The target is a copper homeostasis protein (lipoprotein) from Chitinophaga.

Target sequence: MKYLTLVTALLFLLTTACNQAPKQQSTADSTITAGGTTEGQWVTYTGTLPCADCGGILTKLSINETETDGNRRFKLTETYQATKNGDQDFNSEGAYTIIKGSASDPNAEVIVLNPDKDKNLQRYFQKVSADELRMLDGEQKIIQSNLNYTLKKQ

Starting binder sequence: QEEEDYFLDFGPDENDPDYYYLLYLYFLYVQRYYLQKGGSEKALKKFRKRYEERRKRYKEKQAQ

Structure prediction before any mutation:
């Protein structure tokens, strides 16, 4: 009885010491930075963009804000209001990417819709703040205008 | 075919101070119209070429 108990206690101490290997060092698990989960969260920005031949472009851009490139998706709804054919609705979806730097600001965070498609299908929005996107022109430059080219977080 | 050429003659006024940006938004509209409401690839290519000609002409005028 006493002899058996002492032997088992020594074996437990040895096995516990062998588990000191830090599992956390072997994974270069890119720490998910604040503002993103692995799957992301869908955030919607809305605004009415200018239109020369219609009442305005009611624009709704939804993106899943995530640090994981493979999961960056967008949904875009555009309503061209009061055209000669009434309201015209367009829906699109796809991937987006984030690039750092615009022609106007090297620190700008720019959302690029459809980065792997023809440039004629791409759209560019600068993240101005946590709650505001600014539409950029087709050359990713800031639009110099008194008209509104911004989308606000819902 | 004539319906597909309709958009070639329309768009913002060249004298509008926002012409460059309104032309870009018009271009996006017409592309979506051709792609989502029906149109030929030939008509879309013709419209894209027209847009580029208008865009370049504007930039050349601004450089004078």
């Amino acid at each position: 009885m006493k002899y058996l108990t002492l032997v088992t206690a020594l074996l437990f101490l040895l096995t516990t010491a062998c588990n000191q290997a830090p599992k956390q060092q072997s994974t270069a698990d890119s720490t998910i930075t604040a503002g993103g989960t692995t799957e992301g969260q869908w955030v919607t920005y809305t605004g009415t963009l200018p239109c020369a031949d219609c009442g305005g472009i009611l624009t709704k851009l939804s993106i899943n804000e995530t640090e994981t490139d493979g999961n960056r998706r967008f949904k875009l709804t555009e309503t061209y209001q009061a055209t000669k054919n009434g309201d015209q609705d367009f829906n699109s979806e796809g991937a987006y990417t984030i690039i750092k730097g615009s022609a106007s600001d090297p620190n700008a965070e720019v959302i690029v819709l459809n980065p792997d498609k023809d440039k004629n299908l791409q759209r560019y929005f600068q993240k101005v703040s946590a709650d505001e996107l600014r539409m950029l022109d087709g050359e990713q430059k800031i639009i110099q205008s008194n008209l509104n080219y911004t989308l606000k977080k819902q | 075919q004539e319906e597909e050429d309709y958009f070639l003659d329309f768009g913002p006024d060249e004298n509008d101070p926002d012409y460059y940006y309104l032309l870009y938004l018009y271009f996006l509209y017409v592309q979506r119209y051709y792609l989502q409401k029906g149109g030929s690839e030939k008509a879309l290519k013709k419209f894209r070429k027209r847009y580029e000609e208008r865009r370049k002409r504007y930039k050349e005028k601004q450089a004078q």

All structures and binding effects here are computed, and only experiments could confirm them.

## Mutant 1: Y26Q, R48Q

Q: Binder Tyr26, in helix 2, rests against target Asp53. Binder Arg48, in helix 3, forms a salt bridge with target Asp118 and touches Asn120. Would Y26Q with R48Q bind better or worse than the starting design, our first incumbent?

A: Worse, by prediction, so the incumbent stays. The glutamines only graze target Asp53 and Asn120. Losing either the aromatic surface or the charge pair could be responsible.

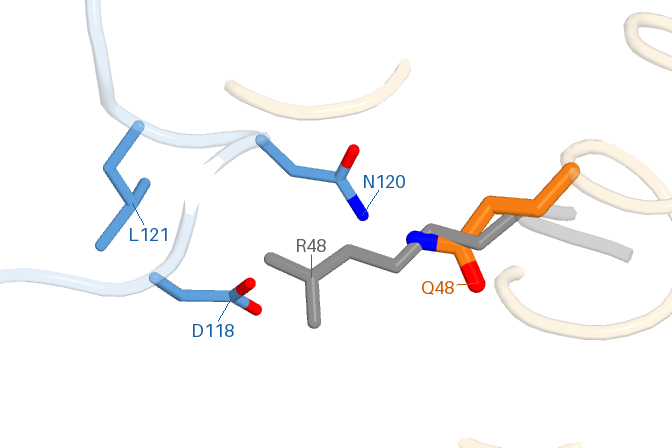
R48Q near target Asp118, Asn120 and Leu121, with the old side chain gray, the new one orange and target residues blue. These views use one predicted model apiece and draw its polar contacts as dashes; some don't hold up in repeat predictions, and the text doesn't count them.

## Mutant 2: R32Q

Q: Binder Arg32, in helix 2, pairs with target Glu78, hydrogen-bonds to Ser92 and leans on Phe90, but lies near the target's Arg123. Is R32Q favourable?

A: Yes, it is predicted to be favourable and becomes the incumbent. Gln32 hydrogen-bonds to target Glu78 and still meets Phe90. Relief from repulsion by Arg123 probably outweighs the lost salt bridge.

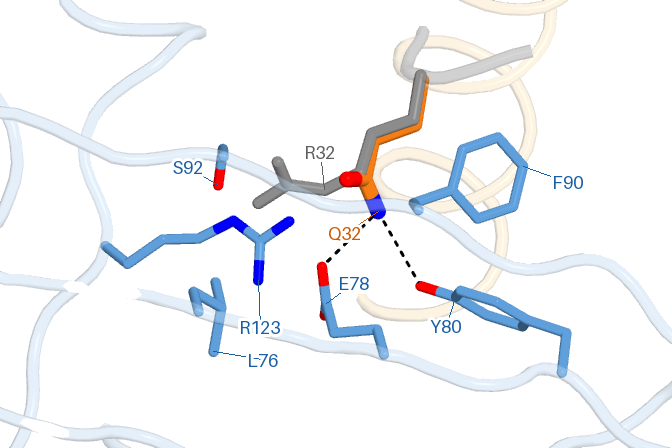
R32Q among target Glu78, Phe90, Ser92 and Arg123.

## Mutant 3: D18L

Q: Binder Asp18, in the loop before helix 2, hydrogen-bonds to target Ser145 and touches Leu147. Is D18L worse at binding than the incumbent?

A: Yes, far worse in the prediction, with no reliable placement on the target. Leucine's side chain cannot hydrogen-bond, and the aspartate may also help stabilize the start of the helix.

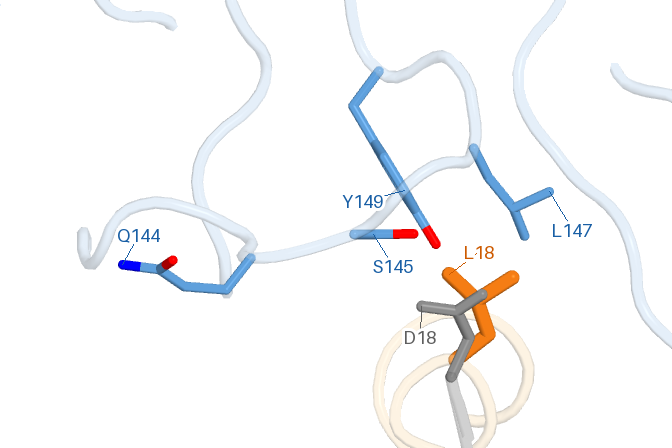
D18L laid onto the earlier design's pose, near target Ser145, Leu147 and Tyr149.

## Mutant 4: F10P, F27R, Q32I

Q: Binder loop residue Phe10 has no lasting target contact, while Phe27 in helix 2 meets target Asn120, and binder Gln32 engages target Glu78 and Phe90. Would F10P, F27R and Q32I together bind better or worse?

A: Far worse, as modelled, and the binding position becomes uncertain. A stiffened loop, a lost ring or a lost hydrogen bond could each contribute.

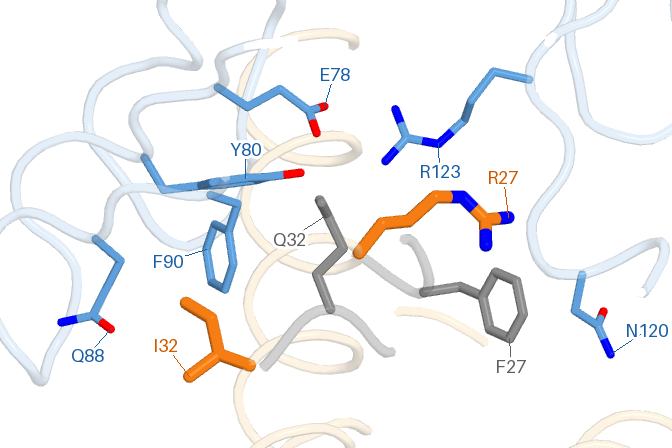
F27R and Q32I laid onto the earlier design's pose, near target Glu78, Phe90, Asn120 and Arg123.

## Mutant 5: Y6E, R55K

Q: Binder Tyr6, in helix 1, lies against target Lys84, and binder Arg55, in helix 3, forms a salt bridge with target Glu139. Is Y6E with R55K favourable?

A: It is predicted to be neutral, so the incumbent stays. Neither new residue holds a target contact, suggesting that both old interactions are dispensable here.

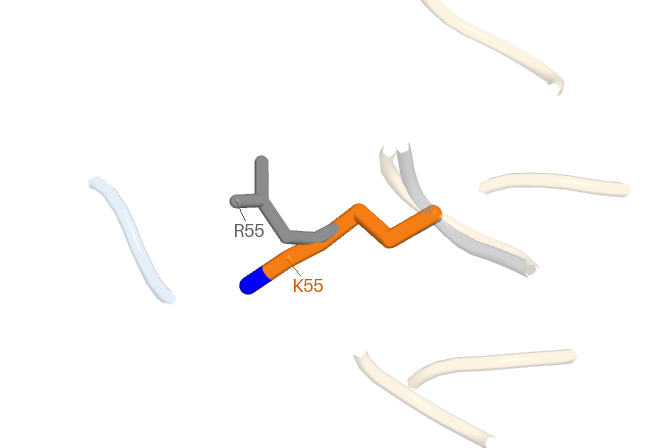
R55K with the old binder laid onto the new pose and no target residue near enough to draw.

## Mutant 6: Y24W

Q: Binder Tyr24, in helix 2, sits against target Met135, Asp137 and Gly138. Is Y24W worse than the incumbent?

A: Yes, its computed binding is far worse. Trp24 keeps those neighbours and adds target Leu136, but binder Tyr21 loses target Gln144 and binder Leu25 loses target Tyr149. The broad, rigid ring may disturb how the helix sits.

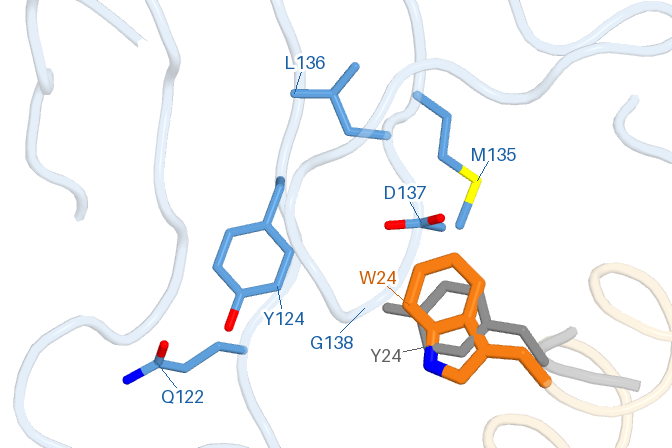
Y24W beside target Met135, Leu136, Asp137 and Gly138.

## Mutant 7: R48E, R55A

Q: In helix 3, binder Arg48 and Arg55 pair with target Asp118 and Glu139, respectively. Would R48E with R55A bind better or worse?

A: Worse, by prediction. Glu48 hydrogen-bonds to target Asn120, Ala55 makes no lasting contact, and binder Gln32 loses its bond to target Glu78. Since mutant 5 tolerates losing the bridge at 55, suspicion falls on placing a negative charge near target Asp118.

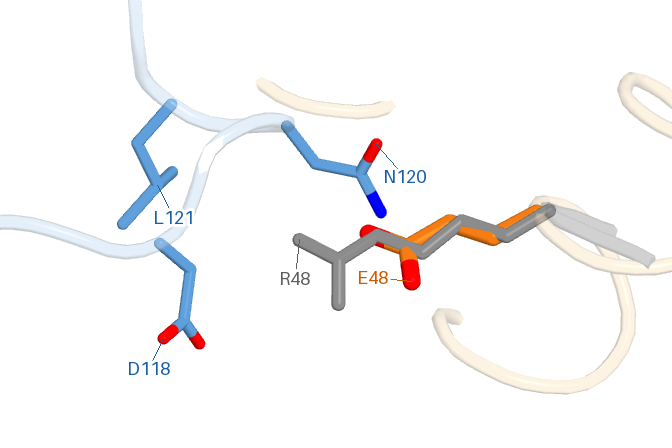
R48E near target Asp118, Asn120 and Leu121.

## Mutant 8: Y20F

Q: Binder Tyr20, early in helix 2, hydrogen-bonds to target Glu139. Could you say whether Y20F is favourable?

A: The model finds it neutral, and it is not kept. Phe20 lacks the hydroxyl and only brushes target Asp137, so that hydrogen bond seems to add little.

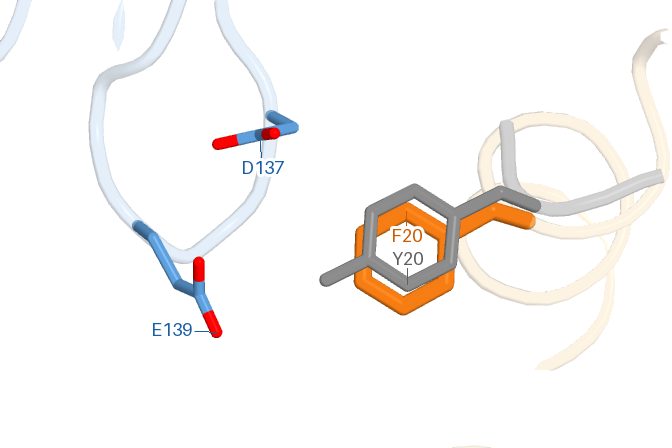
Y20F near target Asp137 and Glu139.

## Mutant 9: Y24H, L28I, K59R

Q: Binder Tyr24 contacts target Met135, Asp137 and Gly138, and Leu28, a turn along helix 2, contacts target Arg123. Binder Lys59, in helix 3, pairs with target Glu139 near the like-charged Lys141. Is the combination of Y24H, L28I and K59R worse?

A: Yes, it is expected to bind far worse, and no dependable pose emerges. A smaller ring at 24 or a beta-branched residue at 28 might fit poorly, but none of the mutations is isolated.

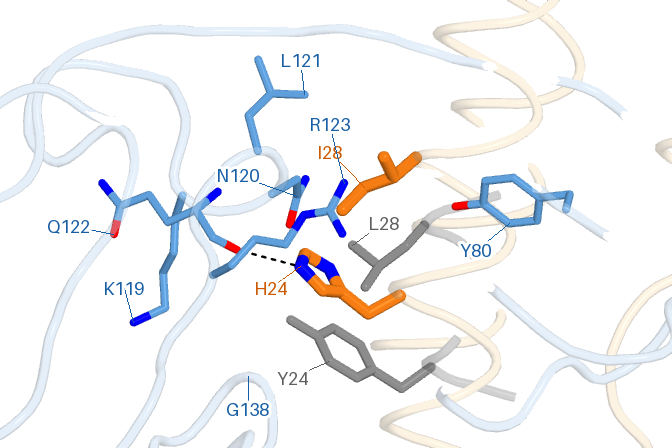
Y24H and L28I near target Asn120, Gln122, Arg123 and Gly138.

## Mutant 10: Y21P, Y24R, F27Y

Q: Along helix 2, binder Tyr21 touches target Ile143, Gln144 and Tyr149 and bonds to Gln144's backbone. Binder Tyr24 meets target Met135, Asp137 and Gly138, and binder Phe27 meets target Asn120. Would Y21P, Y24R and F27Y together bind better or worse?

A: Better, by prediction, and all three enter the incumbent. Arg24 hydrogen-bonds to the backbone of target Lys119 and Gln122, Pro21 retains target Ile143 and Tyr149, and Tyr27 stays against target Asn120. Arginine's reach plausibly suits those backbone carbonyls, and proline is often tolerated in a helix's first turn, but the credit cannot be divided.

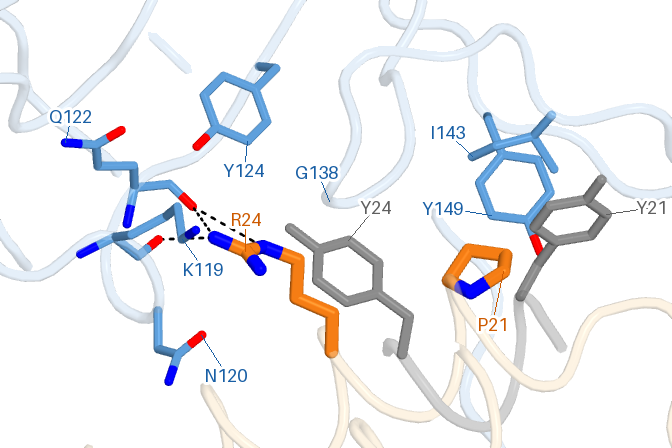
Y24R and Y21P with target Lys119, Gln122, Ile143 and Tyr149.

## Mutant 11: L28Q

Q: Binder Leu28 now lies against target Leu121 and Arg123. Is L28Q favourable?

A: Its predicted effect is neutral, so leucine stays. Gln28 hydrogen-bonds to target Arg123 and the backbone of Asn120 and Gln122. These bonds may only repay the cost of stripping water from the amide and losing leucine's hydrophobic contact.

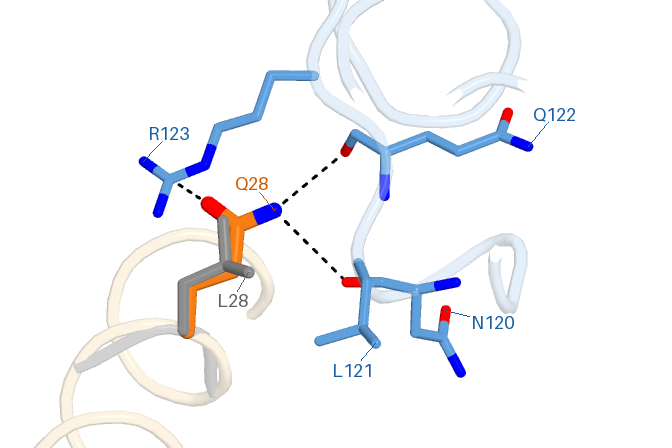
L28Q beside target Asn120, Leu121, Gln122 and Arg123.

## Mutant 12: P12F, D16R

Q: In the binder's first loop, Pro12 touches target Ala52, while Asp16 has no regular partner on the target. Is P12F with D16R worse than the incumbent?

A: Yes, far worse as computed. Phe12 still meets target Ala52 and Arg16 skims target Leu147. Binder Gly11 loses its backbone bond to target Asp53, and binder Asp18 loses surface contact with target Leu147 and Tyr149, suggesting a shifted loop.

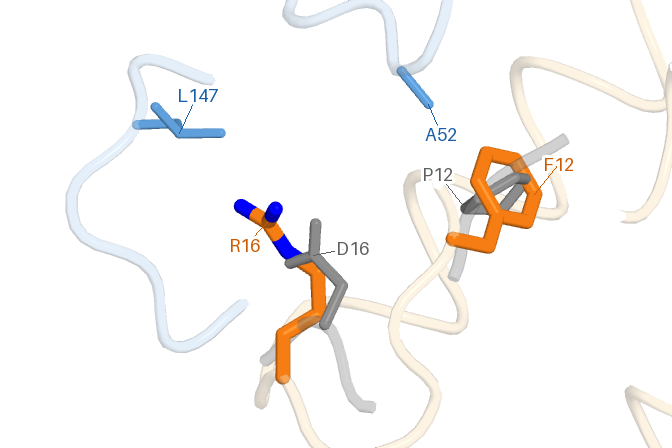
P12F and D16R near target Ala52 and Leu147.

## Mutant 13: L28M, Y29I, Y33K

Q: In helix 2, binder Leu28 contacts target Leu121 and Arg123. Binder Tyr29 and Tyr33 both rest on target Phe90, and Tyr29 also meets target Tyr80. Would L28M, Y29I and Y33K together bind better or worse?

A: Far worse, by prediction, without a trustworthy pose. Removing two rings from the aromatic patch on the target's strands is a plausible cause, though L28M may contribute.

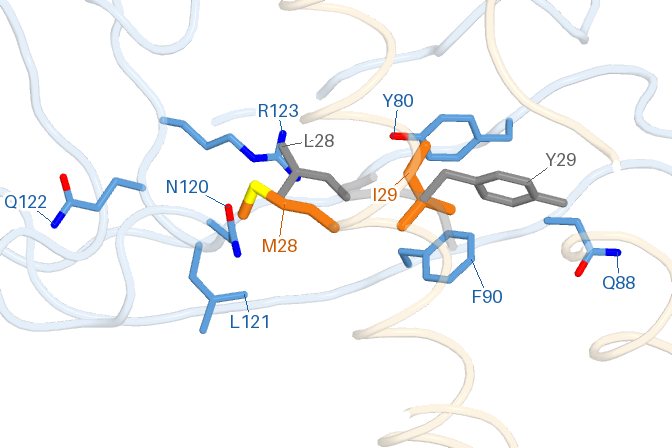
L28M and Y29I near target Tyr80, Phe90, Leu121 and Arg123.

## Mutant 14: D16R, L28Q

Q: Binder Asp16 makes no lasting contact, and binder Leu28 sits against target Leu121 and Arg123. Is D16R with L28Q favourable?

A: Yes, the prediction is favourable, and this becomes the incumbent. Gln28 again bonds to target Arg123 and the backbone of Asn120 and Gln122, while Arg16 only brushes target Leu147. Binder Tyr6 gains a bond to target Asp53, and binder Phe10 reaches target Ala52. Since L28Q alone is neutral, D16R appears to help, at least in this pairing, perhaps by resettling the acidic binder loop.

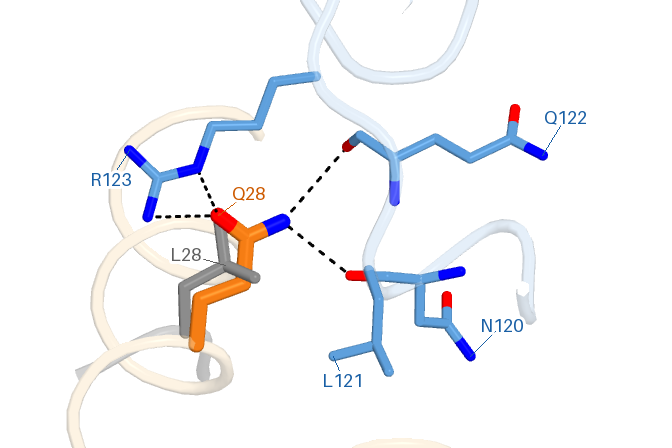
L28Q with target Asn120, Leu121, Gln122 and Arg123.

## Mutant 15: L22Q

Q: Binder Leu22, in helix 2, rests against target Pro50. Is L22Q worse than the incumbent?

A: No, it is modelled as equivalent and is not kept. Gln22 hydrogen-bonds to target Tyr149 and the backbone of Pro50 and Ala52. However, binder Glu3, Tyr6 and Phe10 lose interactions with target Asn85, Asp53 and Ala52, respectively, so gains and losses may cancel.

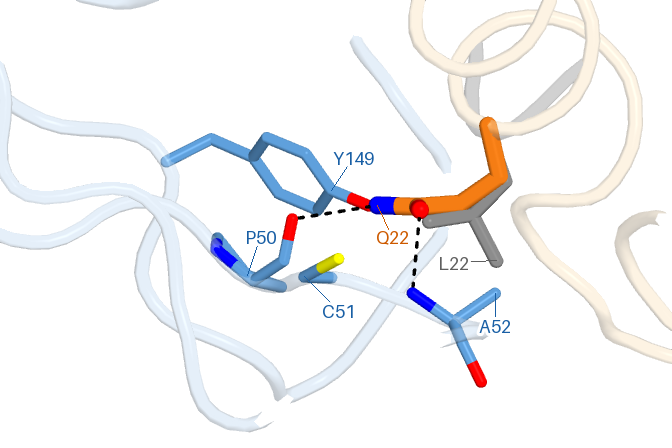
L22Q among target Pro50, Cys51, Ala52 and Tyr149.

## Mutant 16: K37S

Q: Binder Lys37, late in helix 2, only grazes target Gln88. Would K37S bind better or worse?

A: Neither; predicted binding is about the same, and lysine stays. Ser37 holds no target contact, probably giving up little at this edge of the interface.

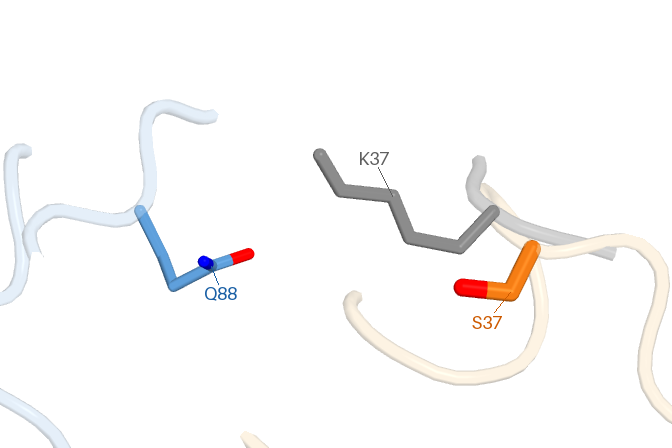
K37S near target Gln88.

## Mutant 17: Y6E, Y20A, L22R

Q: Binder Tyr6 bonds to target Asp53 and touches Lys84. Binder Tyr20 now lies along target Asp137, Gly138 and Glu139, and binder Leu22 meets target Pro50. Are Y6E, Y20A and L22R favourable together?

A: No, they are predicted to be strongly unfavourable. Glu6 skims target Lys84 and Asn85, Ala20 loses contact, and Arg22 bonds to target Cys51's backbone. Earlier mutants tolerate Glu6, Phe20 and Gln22, so removing the ring at 20 or adding charge at 22 may be costly, though Tyr6 could also matter more now.

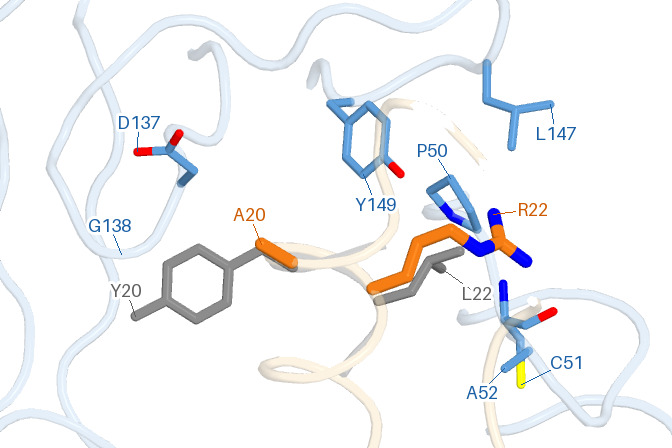
L22R and Y20A near target Pro50, Cys51, Asp137 and Gly138.

## Mutant 18: P12F

Q: Binder Pro12 touches target Ala52. Is P12F on its own worse than the incumbent?

A: Yes, far worse by prediction. Phe12 keeps that contact, but binder Phe10 loses target Ala52 and Asp53, and binder Glu3 loses its bond to target Asn85. Proline probably holds the loop in shape, which could also explain mutant 12.

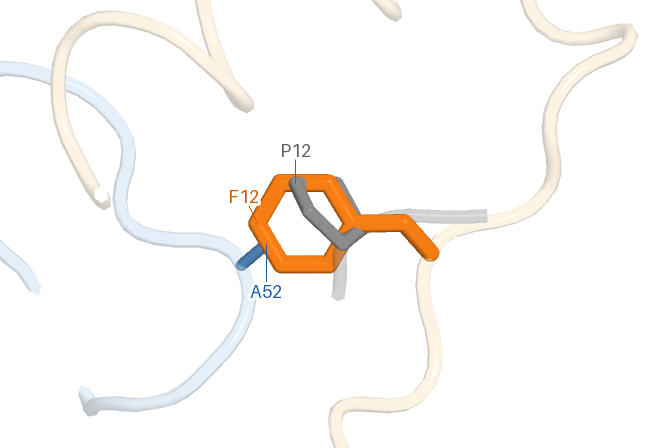
P12F beside target Ala52.

## What the target wants

The best design is mutant 14, carrying D16R, Y21P, Y24R, F27Y, L28Q and R32Q, and it is predicted to bind far better than the start.

Final binder sequence: QEEEDYFLDFGPDENRPDYYPLLRLYYQYVQQYYLQKGGSEKALKKFRKRYEERRKRYKEKQAQ

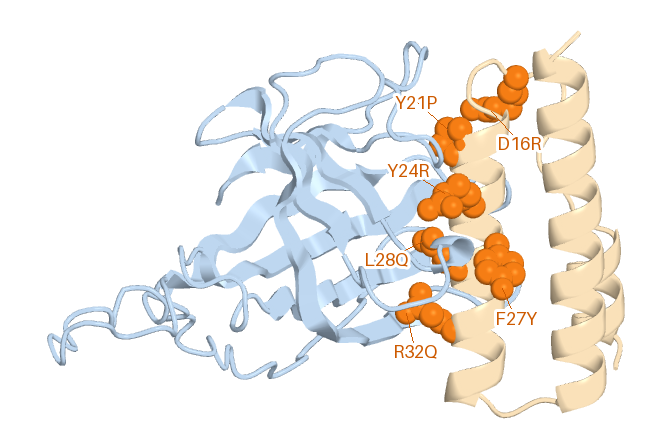
The final complex, with the target pale blue, the binder pale orange and side chains that differ from the start as orange spheres.

The predictions favour an interface carried by binder helix 2. Its Tyr29 and Tyr33 cover the target's Tyr80 and Phe90 patch, and its Leu25, never mutated, meets target Ile57 and Met135. Beside these hydrophobic contacts, the preferred side chains are polar: neutral Gln32 between target Glu78 and Arg123, and, as parts of successful combinations, Arg24 and Gln28 bonding to the target backbone from Lys119 to Gln122.

In the binder's first loop, the predictions favour rigid Pro12 against target Ala52, Asp18 bonding to target Ser145 and Tyr149, and Arg16 when paired with Gln28. More tentatively, they favour rings at binder positions 20, 26 and 27, an uncharged residue at 22 and arginine at 48, although its salt bridge is not seen in the final model. Binder positions 37 and 55 appear more forgiving.

The clearest things to avoid in the binder are phenylalanine at 12, leucine at 18, tryptophan at 24 and arginine at 32. Extra hydrogen bonds alone, as with L22Q or L28Q, need not improve predicted binding.